Mutational analysis of a nanobody designed against a transthyretin-like protein

Target, a transthyretin-like family protein from Panagrolaimus (possibly a single domain): MFGFSTAGLLSRTQSTAIRGSVICGGKRFGTVRLELWDKDRTDPDDLMMKPVKISYGDTFTLEGKENELTTIDPELRIIHNCGYENERCLKKSIVLISDEYVTDGPIPKKLFRAGTIDLRKMKSTDTKECN

Starting nanobody (both chains are numbered sequentially, without an antibody scheme): QVQLVESGGGSVQAGGSLRLSCAASGNTYSIDIMGWFRQGPGKEREGVASINTRDGSTYYTDSVKGRFTISQDNAKNTIYLQMNSLKPEDTAMYFCAGRSGIGVGLHSPVAYEYWGRGTQVTVSS

Folding the sequences together gives this model.
């Protein structure tokens, strides 16, 4: 089959990359789950990459892609219990990734460096993941 | 301050095998993922294989699955790429790369912090 790039012809493959670390200020130990999403999506089939678990203080680098006609609005969702260890349900905190870190194509060309993300300084909302 | 040094490149007939090595030195504790990239004439650098040095997980680009194997020897801070059933389209400069940060899958060049100078692989028909 004679091949050619179809990302811009049939559907738009778009990608992004983010690096950072996550802490829960005042706590040494704990884990979080990192998920990369296009904004407002909730269907697991719409995940931009396979979720990753890390410990507080670990550095992460994530890449994700999505086929979408309009420009994606990527966000990192951090699933955690920082400051809510006695509650049954996990929390979600969101880091927005600006459009300048969106690549038109399956391979990211720019890396968003988020730095150290302190979950104690972020807004957290409930998830449906409960015990 | 990490140095990556590739070796094992060369010329081989189609169907043959080569084994590449990449020795890491310096502050290697900062490296969580190592991988192989390649760049053919007039083409962009593309990922070939990667390995998470902490848990041993591996990832491959589709065109090399079943033919290439990435592995590591942590005692020597070295990764390998065993390349079997080589094809002319595998001809490229092969680069070793390393990065910090936990993640999954094969990553793009922008995510890698440390790069070797490359070793040439030439596969003739």
């Amino acid at each position: 089959m004679f091949g050619f790039s179809t990302a811009g012809l049939l559907s738009r493959t778009q990608s992004t990359a983010i690096r950072g670390s996550v802490i829960c200020g005042g706590k040494r130990f704990g884990t979080v789950r990192l998920e990369l999403w296009d904004k407002d999506r909730t269907d697991p089939d719409d995940l931009m990459m396979k979720p990753v678990k890390i410990s507080y203080g670990d550095t992460f680098t994530l890449e994700g892609k999505e086929n979408e006609l309009t420009t994606i609005d990527p966000e990192l969702r951090i699933i955690h219990n920082c400051g809510y260890e006695n509650e049954r349900c996990l929390k979600k905190s969101i880091v927005l990734i600006s459009d300048e870190y969106v690549t038109d194509g399956p391979i990211p060309k720019k890396l968003f460096r988020a730095g150290t993300i302190d979950l104690r300084k972020m807004k957290s909302t409930d998830t449906k993941e409960c015990n | 301050q990490v140095q990556l040094v590739e070796s094992g490149g060369g010329s081989v007939q189609a169907g043959g095998s080569l084994r590449l090595s990449c020795a890491a030195s310096g502050n290697t504790y900062s490296i969580d993922i190592m991988g192989w990239f390649r760049q053919g004439p007039g083409k962009e650098r593309e990922g070939v294989a990667s390995i998470n040095t902490r848990d041993g997980s591996t990832y491959y680009t589709d065109s090399v699955k079943g033919r290439f194997t990435i592995s590591q020897d942590n005692a020597k801070n070295t990764i390998y790429l065993q390349m079997n059933s080589l094809k002319p389209e595998d001809t490229a400069m092969y680069f070793c790369a390393g990065r910090s940060g936990i993640g999954v899958g094969l990553h793009s060049p922008v995510a890698y912090e440390y790069w070797g100078r490359g070793t040439q692989v030439t596969v003739s028909s």

All structures and binding outcomes were predicted from models of the complex, not measured.

Variant 1. With glycine in place of Ser100 and lysine in place of Leu106, both in CDR3, recognition of the target was predicted to deteriorate. Gly100 kept the backbone hydrogen bond to target Thr61 and added one to Arg19. Lys106 lost the leucine's slight contact with target Glu63, and binder Arg99 lost its hydrogen bond to Thr61. The mutations' effects could not be separated, and the starting design remained the baseline.

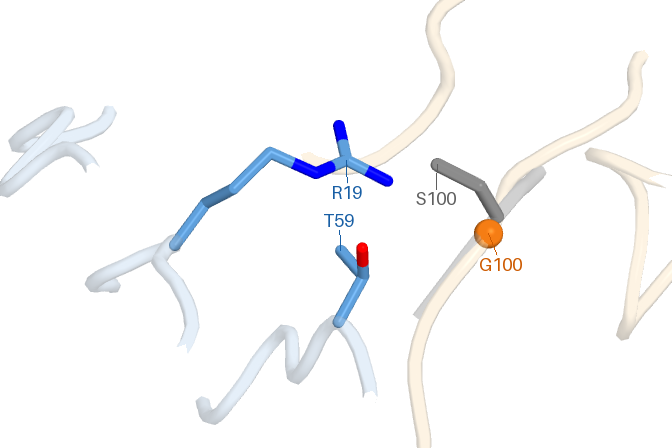
Glycine in place of Ser100 near target Arg19 and Thr59, with old side chains gray, new ones orange and target residues blue. Only one of the repeated predictions is pictured each time, with dashes for its possible hydrogen bonds; the discussion ignores those that don't recur across predictions.

Variant 2. Asparagine in place of Ser108 and aspartate in place of Ala111, both in CDR3, were scored as a large loss in predicted binding. Ser108 had hydrogen-bonded to target Glu63 through side chain and backbone, and the Ala111 backbone to target Arg19. The variant could not be placed reliably on the target. A carboxylate near Glu63 may have been unfavorable, but no contacts were available to support this.

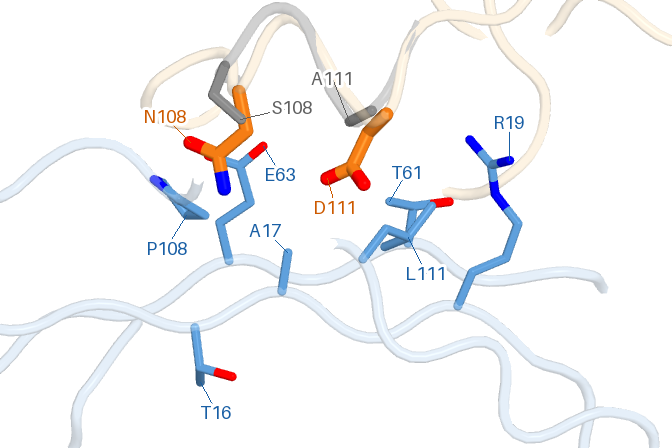
Asparagine in place of Ser108 and aspartate in place of Ala111, laid onto the earlier pose near target Arg19, Thr61 and Glu63.

Variant 3. Valine in place of Ile102 (CDR3), with alanine in place of Ser108, seemed neutral for predicted binding. Ile102 had lain against target Ile54 and Asp58 and paired its backbone with Thr59 and Thr61. Valine touched Ile54 and Phe60 and paired only with Thr59. Ala108 lost the side-chain bond to target Glu63 but kept the backbone bond and met Pro108. New packing may have offset the lost bonds, and the baseline was unchanged.

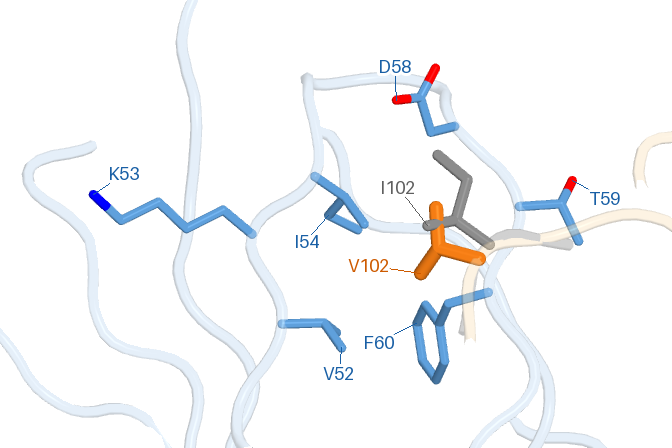
Valine in place of Ile102, near target Ile54, Asp58, Thr59 and Phe60.

Variant 4. The net result of serine in place of Asp55 (CDR2) and threonine in place of Val104 (CDR3) was improved predicted binding. Neither residue at position 55 made lasting contact. Val104 had only grazed target Lys50 and Val52, whereas Thr104 paired its backbone with Thr61 and hydrogen-bonded to the Glu63 backbone. Binder Arg99 lost its bond to Thr61. Threonine resembles valine in shape but has a hydroxyl, which plausibly anchored the loop to this strand, although Ser55 may also have contributed. This variant became the baseline.

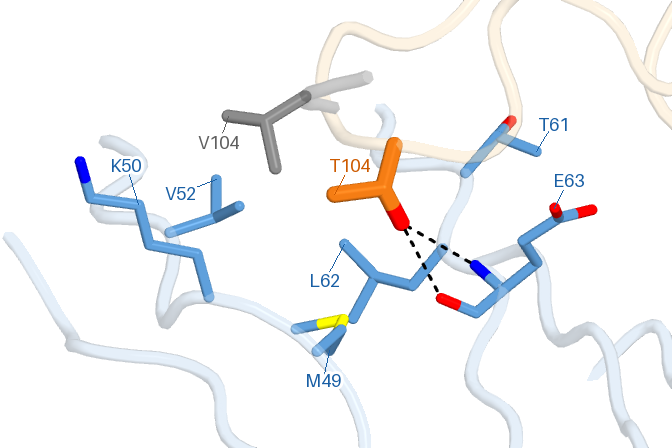
Threonine in place of Val104, near target Lys50, Val52, Thr61 and Glu63.

Variant 5. Once leucine was put in place of Ala111, the binder was predicted to grip the target far more tightly than the baseline did. The backbone bond to target Arg19 persisted, and the larger side chain packed against target Thr61 and the target's own Leu111. Covering this partly nonpolar surface probably outweighed two other changes: binder Val110 left target Lys50's distant counterpart Lys110, and binder Arg99 came near the similarly charged Arg19. The mutation was carried forward.

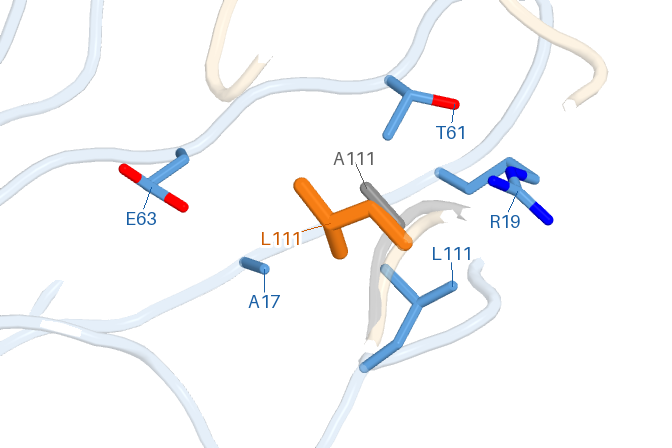
Leucine in place of Ala111, near target Ala17, Arg19, Thr61, Glu63 and Leu111.

Variant 6. When methionine was introduced in place of Ile102 and leucine in place of Thr104, predicted binding fell steeply. Met102 preserved the packing on target Ile54 and the backbone pairing with Thr59 and Thr61. Leu104 made no stable contact, giving up the threonine's bonds to target Thr61 and Glu63 and its packing against Met49. Binder Ser100 also lost its backbone bond to target Arg19. Position 104 was the likelier cause.

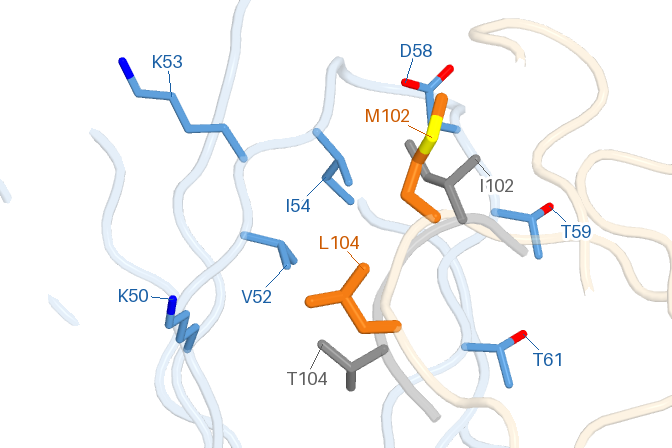
Methionine in place of Ile102 and leucine in place of Thr104, near target Val52, Ile54, Thr59 and Thr61.

Variant 7. With methionine in place of Gly103 and glutamine in place of Glu113, both in CDR3, recognition was predicted to deteriorate severely. Gly103 had lightly touched target Val52, Thr61 and Leu62, and Glu113 had formed a salt bridge with target Arg19. No dependable binding arrangement emerged. Added bulk beside the strand, removal of the charge, or both could have been responsible.

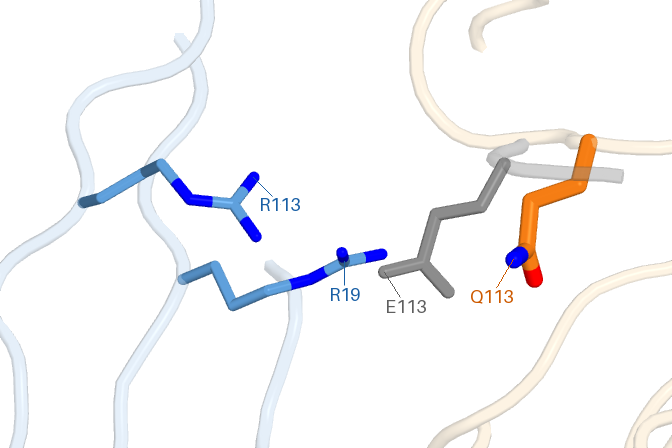
Glutamine in place of Glu113, near target Arg19 and Arg113.

Variant 8. Aspartate in place of Ser100 and glutamine in place of Gly105 (CDR3) were scored as a large predicted loss. Asp100 formed a salt bridge with target Arg19 but lost the serine's backbone bonds to Arg19 and Thr61. Gln105 lost the glycine's faint contact with target Glu63. Binder Thr104 lost its bonds to Thr61 and Glu63, and Ser108 its bond to Glu63. The loop appeared to have shifted off the strand, and new salt bridges, including one from framework Glu44 to target Lys109, did not compensate.

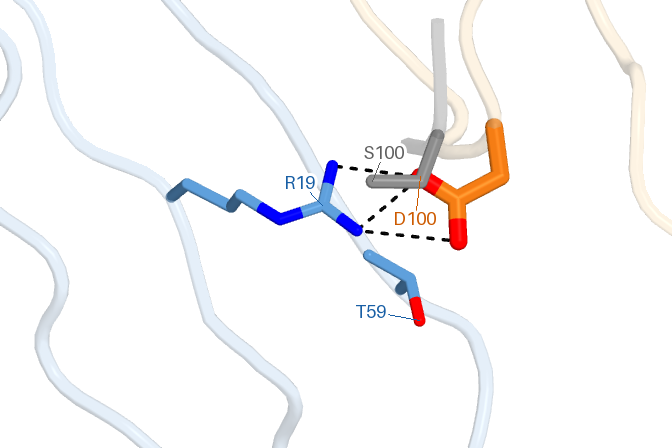
Aspartate in place of Ser100, near target Arg19 and Thr59.

Variant 9. Alanine in place of Ser108, this time alone, appeared to hurt predicted binding. The serine had hydrogen-bonded to target Glu63, whereas alanine merely brushed Glu63, Ile107 and Pro108. Binder Val110 regained contact with target Lys110. The result suggested that a hydrogen-bonding side chain was useful here. In variant 3, alanine had come with another baseline and a second mutation, and had retained a backbone bond to Glu63.

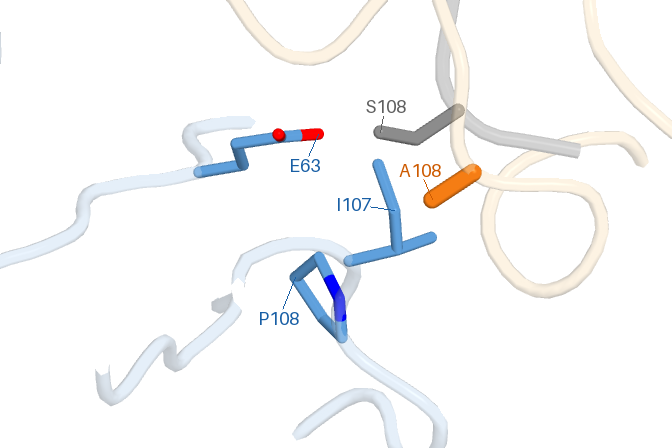
Alanine in place of Ser108, near target Glu63, Ile107 and Pro108.

Variant 10. On balance, isoleucine in place of Ser100 left predicted binding essentially unaffected. Both backbone bonds, to target Arg19 and Thr61, survived, and the side chain added packing against Arg19 and Thr59. Binder Arg99 moved away from Arg19 and bonded to the Thr61 backbone. The contacts did not explain why these additions brought no gain, although position 100 may act mainly through its backbone. The baseline kept serine.

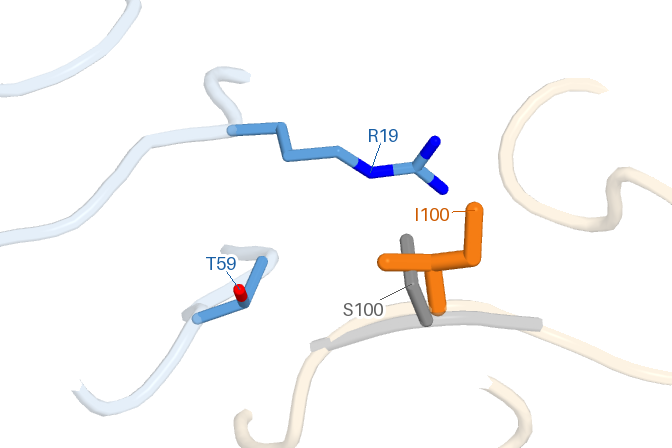
Isoleucine in place of Ser100, near target Arg19 and Thr59.

Variant 11. Once leucine stood in place of Arg54 (CDR2) and valine in place of Glu113, the modelled grip was far looser than the baseline's. Position 54 had no persistent contact before or after. Val113 only skimmed target Arg19, where glutamate had formed a salt bridge, and binder Ser100 lost its backbone bond to the same arginine. Together with variant 7, this pointed to a need for negative charge at position 113, though neither variant isolated it.

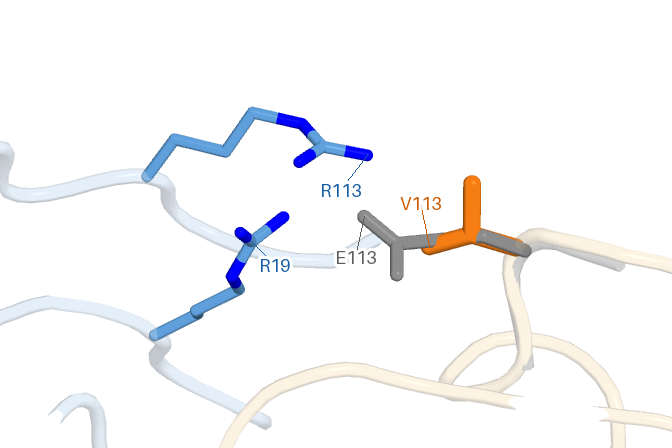
Valine in place of Glu113, near target Arg19 and Arg113.

Variant 12. When isoleucine alone was placed in the position of Thr104, predicted binding dropped sharply. Isoleucine packed against target Lys50 and Val52 instead of Met49 and made neither of the threonine's bonds to Thr61 and Glu63. Binder Leu111 also lost contact with target Leu111, and gains at binder Arg99, Ile102 and His107 did not make up the difference. Since both side chains are beta-branched, the hydroxyl and smaller size of threonine were probably what mattered.

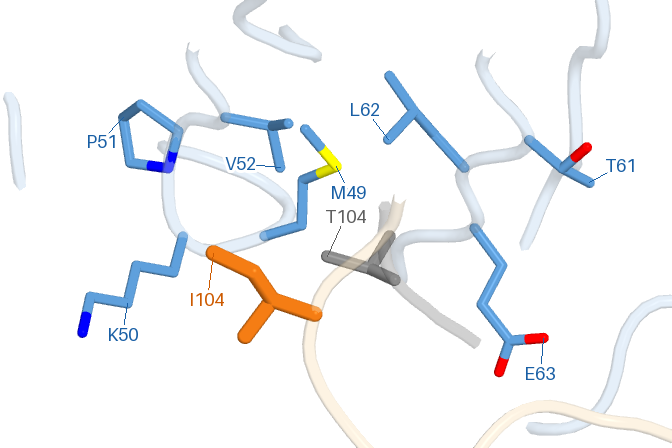
Isoleucine in place of Thr104, near target Met49, Lys50, Val52, Thr61 and Glu63.

Variant 13. With valine in place of Ile102, isoleucine in place of Val110 (CDR3) and alanine in place of Leu111, recognition was expected to deteriorate greatly. Val102 kept its backbone pairing but lost target Ile54. Ile110 extended the valine's packing on target Pro108 and Lys109 to Lys110 and Leu111. Ala111 kept only its backbone bond to target Arg19, while binder Ser100 lost its own. Reversing the mutation of variant 5 probably accounted for much of the decline.

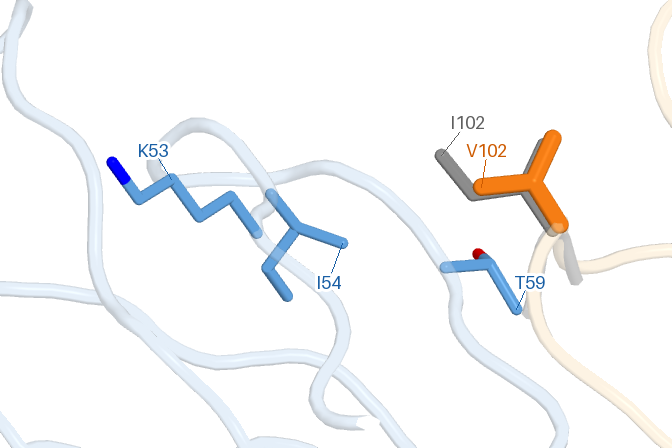
Valine in place of Ile102, near target Lys53, Ile54 and Thr59.

Variant 14. Methionine in place of Leu111 was scored as a predicted loss. It packed against target Ala17, Thr61 and Glu63 but lacked the leucine's contact with target Leu111 and its backbone bond to Arg19. Binder Ser100 also lost its bond to Arg19. Hydrophobicity alone thus seemed insufficient, and branched leucine may have fitted this surface better than flexible, linear methionine.

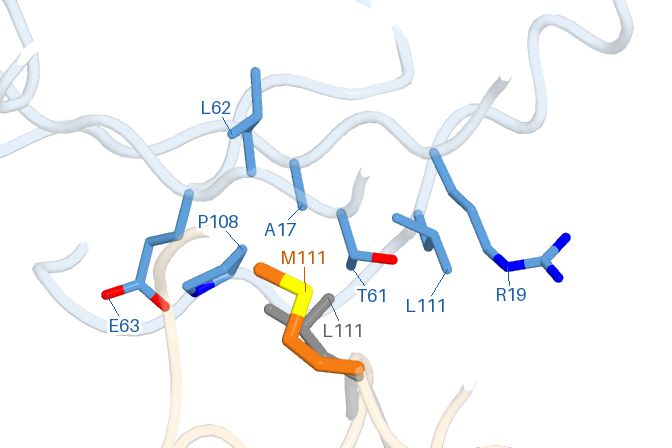
Methionine in place of Leu111, near target Ala17, Arg19, Thr61, Glu63 and Leu111.

Variant 15. Lysine in place of Ser100, alanine in place of Thr104 and arginine in place of Gly105 appeared to hurt predicted binding badly. Lys100 touched target Thr59 and kept the backbone bond to Thr61, but not that to Arg19. Ala104 lost the threonine's hydrogen bonds, and Arg105 lay near the positively charged target Lys65. Binder Ser108 exchanged its bond to target Glu63 for one to the Pro108 backbone. Lost anchoring and charge repulsion may both have contributed.

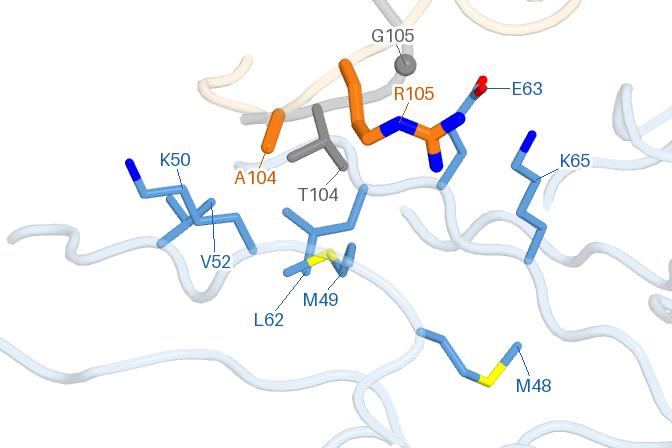
Alanine in place of Thr104 and arginine in place of Gly105, near target Met49, Val52, Glu63 and Lys65.

Variant 16. The net result of serine in place of Gly103 and phenylalanine in place of Thr104 was much poorer predicted binding. Ser103 gained a hydrogen bond to the target Thr61 backbone, but Phe104 had no lasting contact with the target. Binder Arg99 no longer packed against Thr61, and Ser100 lost its bond to Arg19. As with leucine, isoleucine and alanine, a side chain without a hydroxyl at position 104 apparently could not hold the loop against the strand.

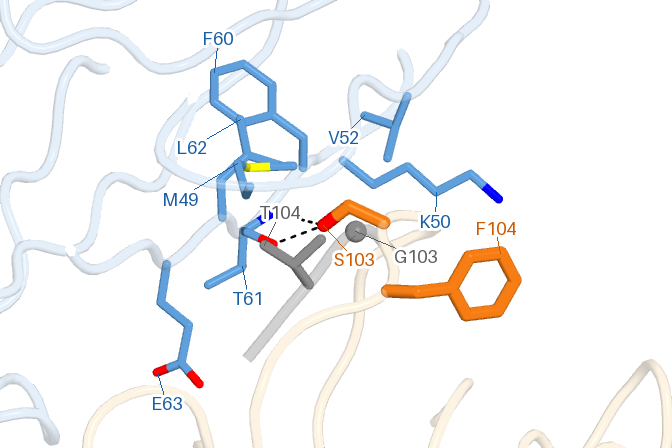
Serine in place of Gly103 and phenylalanine in place of Thr104, near target Val52, Thr61, Leu62 and Glu63.

Variant 17. Once tyrosine stood in place of Ile102, asparagine in place of Ser108 and threonine in place of Val110, the modelled grip was tighter than the baseline's. Tyr102 kept the backbone pairing with target Thr59 and Thr61 and packed against Asp58 rather than Ile54. Binder Arg54 gained a salt bridge with Asp58. Asn108 retained the bond to target Glu63, touched Ile107 and bonded to the Pro108 backbone, as its longer amide side chain might allow. Thr110 kept target Lys109 but lost Pro108. No single mutation could be credited, although tolerance of Asn108 here cast suspicion on Asp111 in variant 2. All three were carried forward.

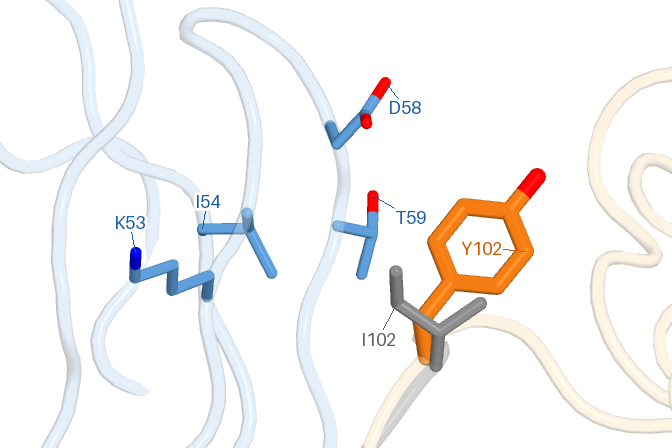
Tyrosine in place of Ile102, near target Lys53, Ile54, Asp58 and Thr59.

Variant 17 was the best design overall, with a confidently modelled interface and far better predicted binding than the starting nanobody. It carried Ser55, Tyr102, Thr104, Asn108, Thr110 and Leu111.

Final sequence: QVQLVESGGGSVQAGGSLRLSCAASGNTYSIDIMGWFRQGPGKEREGVASINTRSGSTYYTDSVKGRFTISQDNAKNTIYLQMNSLKPEDTAMYFCAGRSGYGTGLHNPTLYEYWGRGTQVTVSS

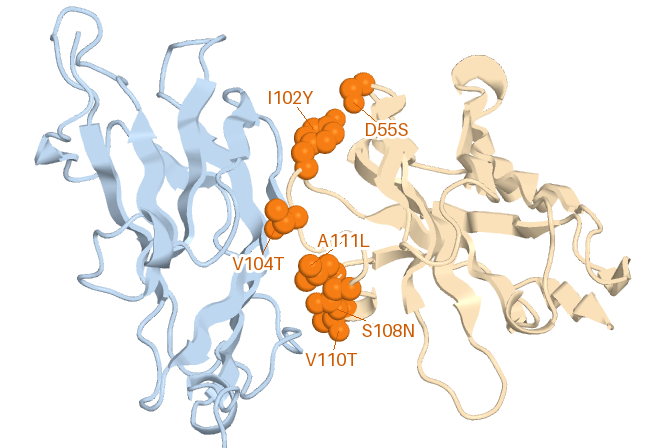
The whole final complex, with the target pale blue, the binder pale orange and side chains that differ from the start as orange spheres.

The predictions favored a CDR3 held along target Thr59 to Glu63 by backbone hydrogen bonds from binder positions 100, 102 and 104. The best-supported side chains were threonine at 104, small and able to bond to the Glu63 backbone, and leucine at 111, covering target Thr61 and Leu111. Position 108 favored a polar side chain reaching Glu63, either serine or asparagine, and position 113 appeared to need an acid facing Arg19. Position 100 accepted serine or isoleucine, and position 102 kept backbone pairing with varied side chains. The best design also set Tyr102 and Arg54 against target Asp58, and Thr110 against Lys109.

The predictions disfavored nonpolar residues at 104 and alanine or methionine at 111. Less certainly, because these came only in combinations, they disfavored aspartate at 111, charge at 100, loss of charge at 113, and replacement of Gly103 or Gly105. Extra packing or salt bridges did not rescue variants that had lost the hydrogen bonds from Thr104.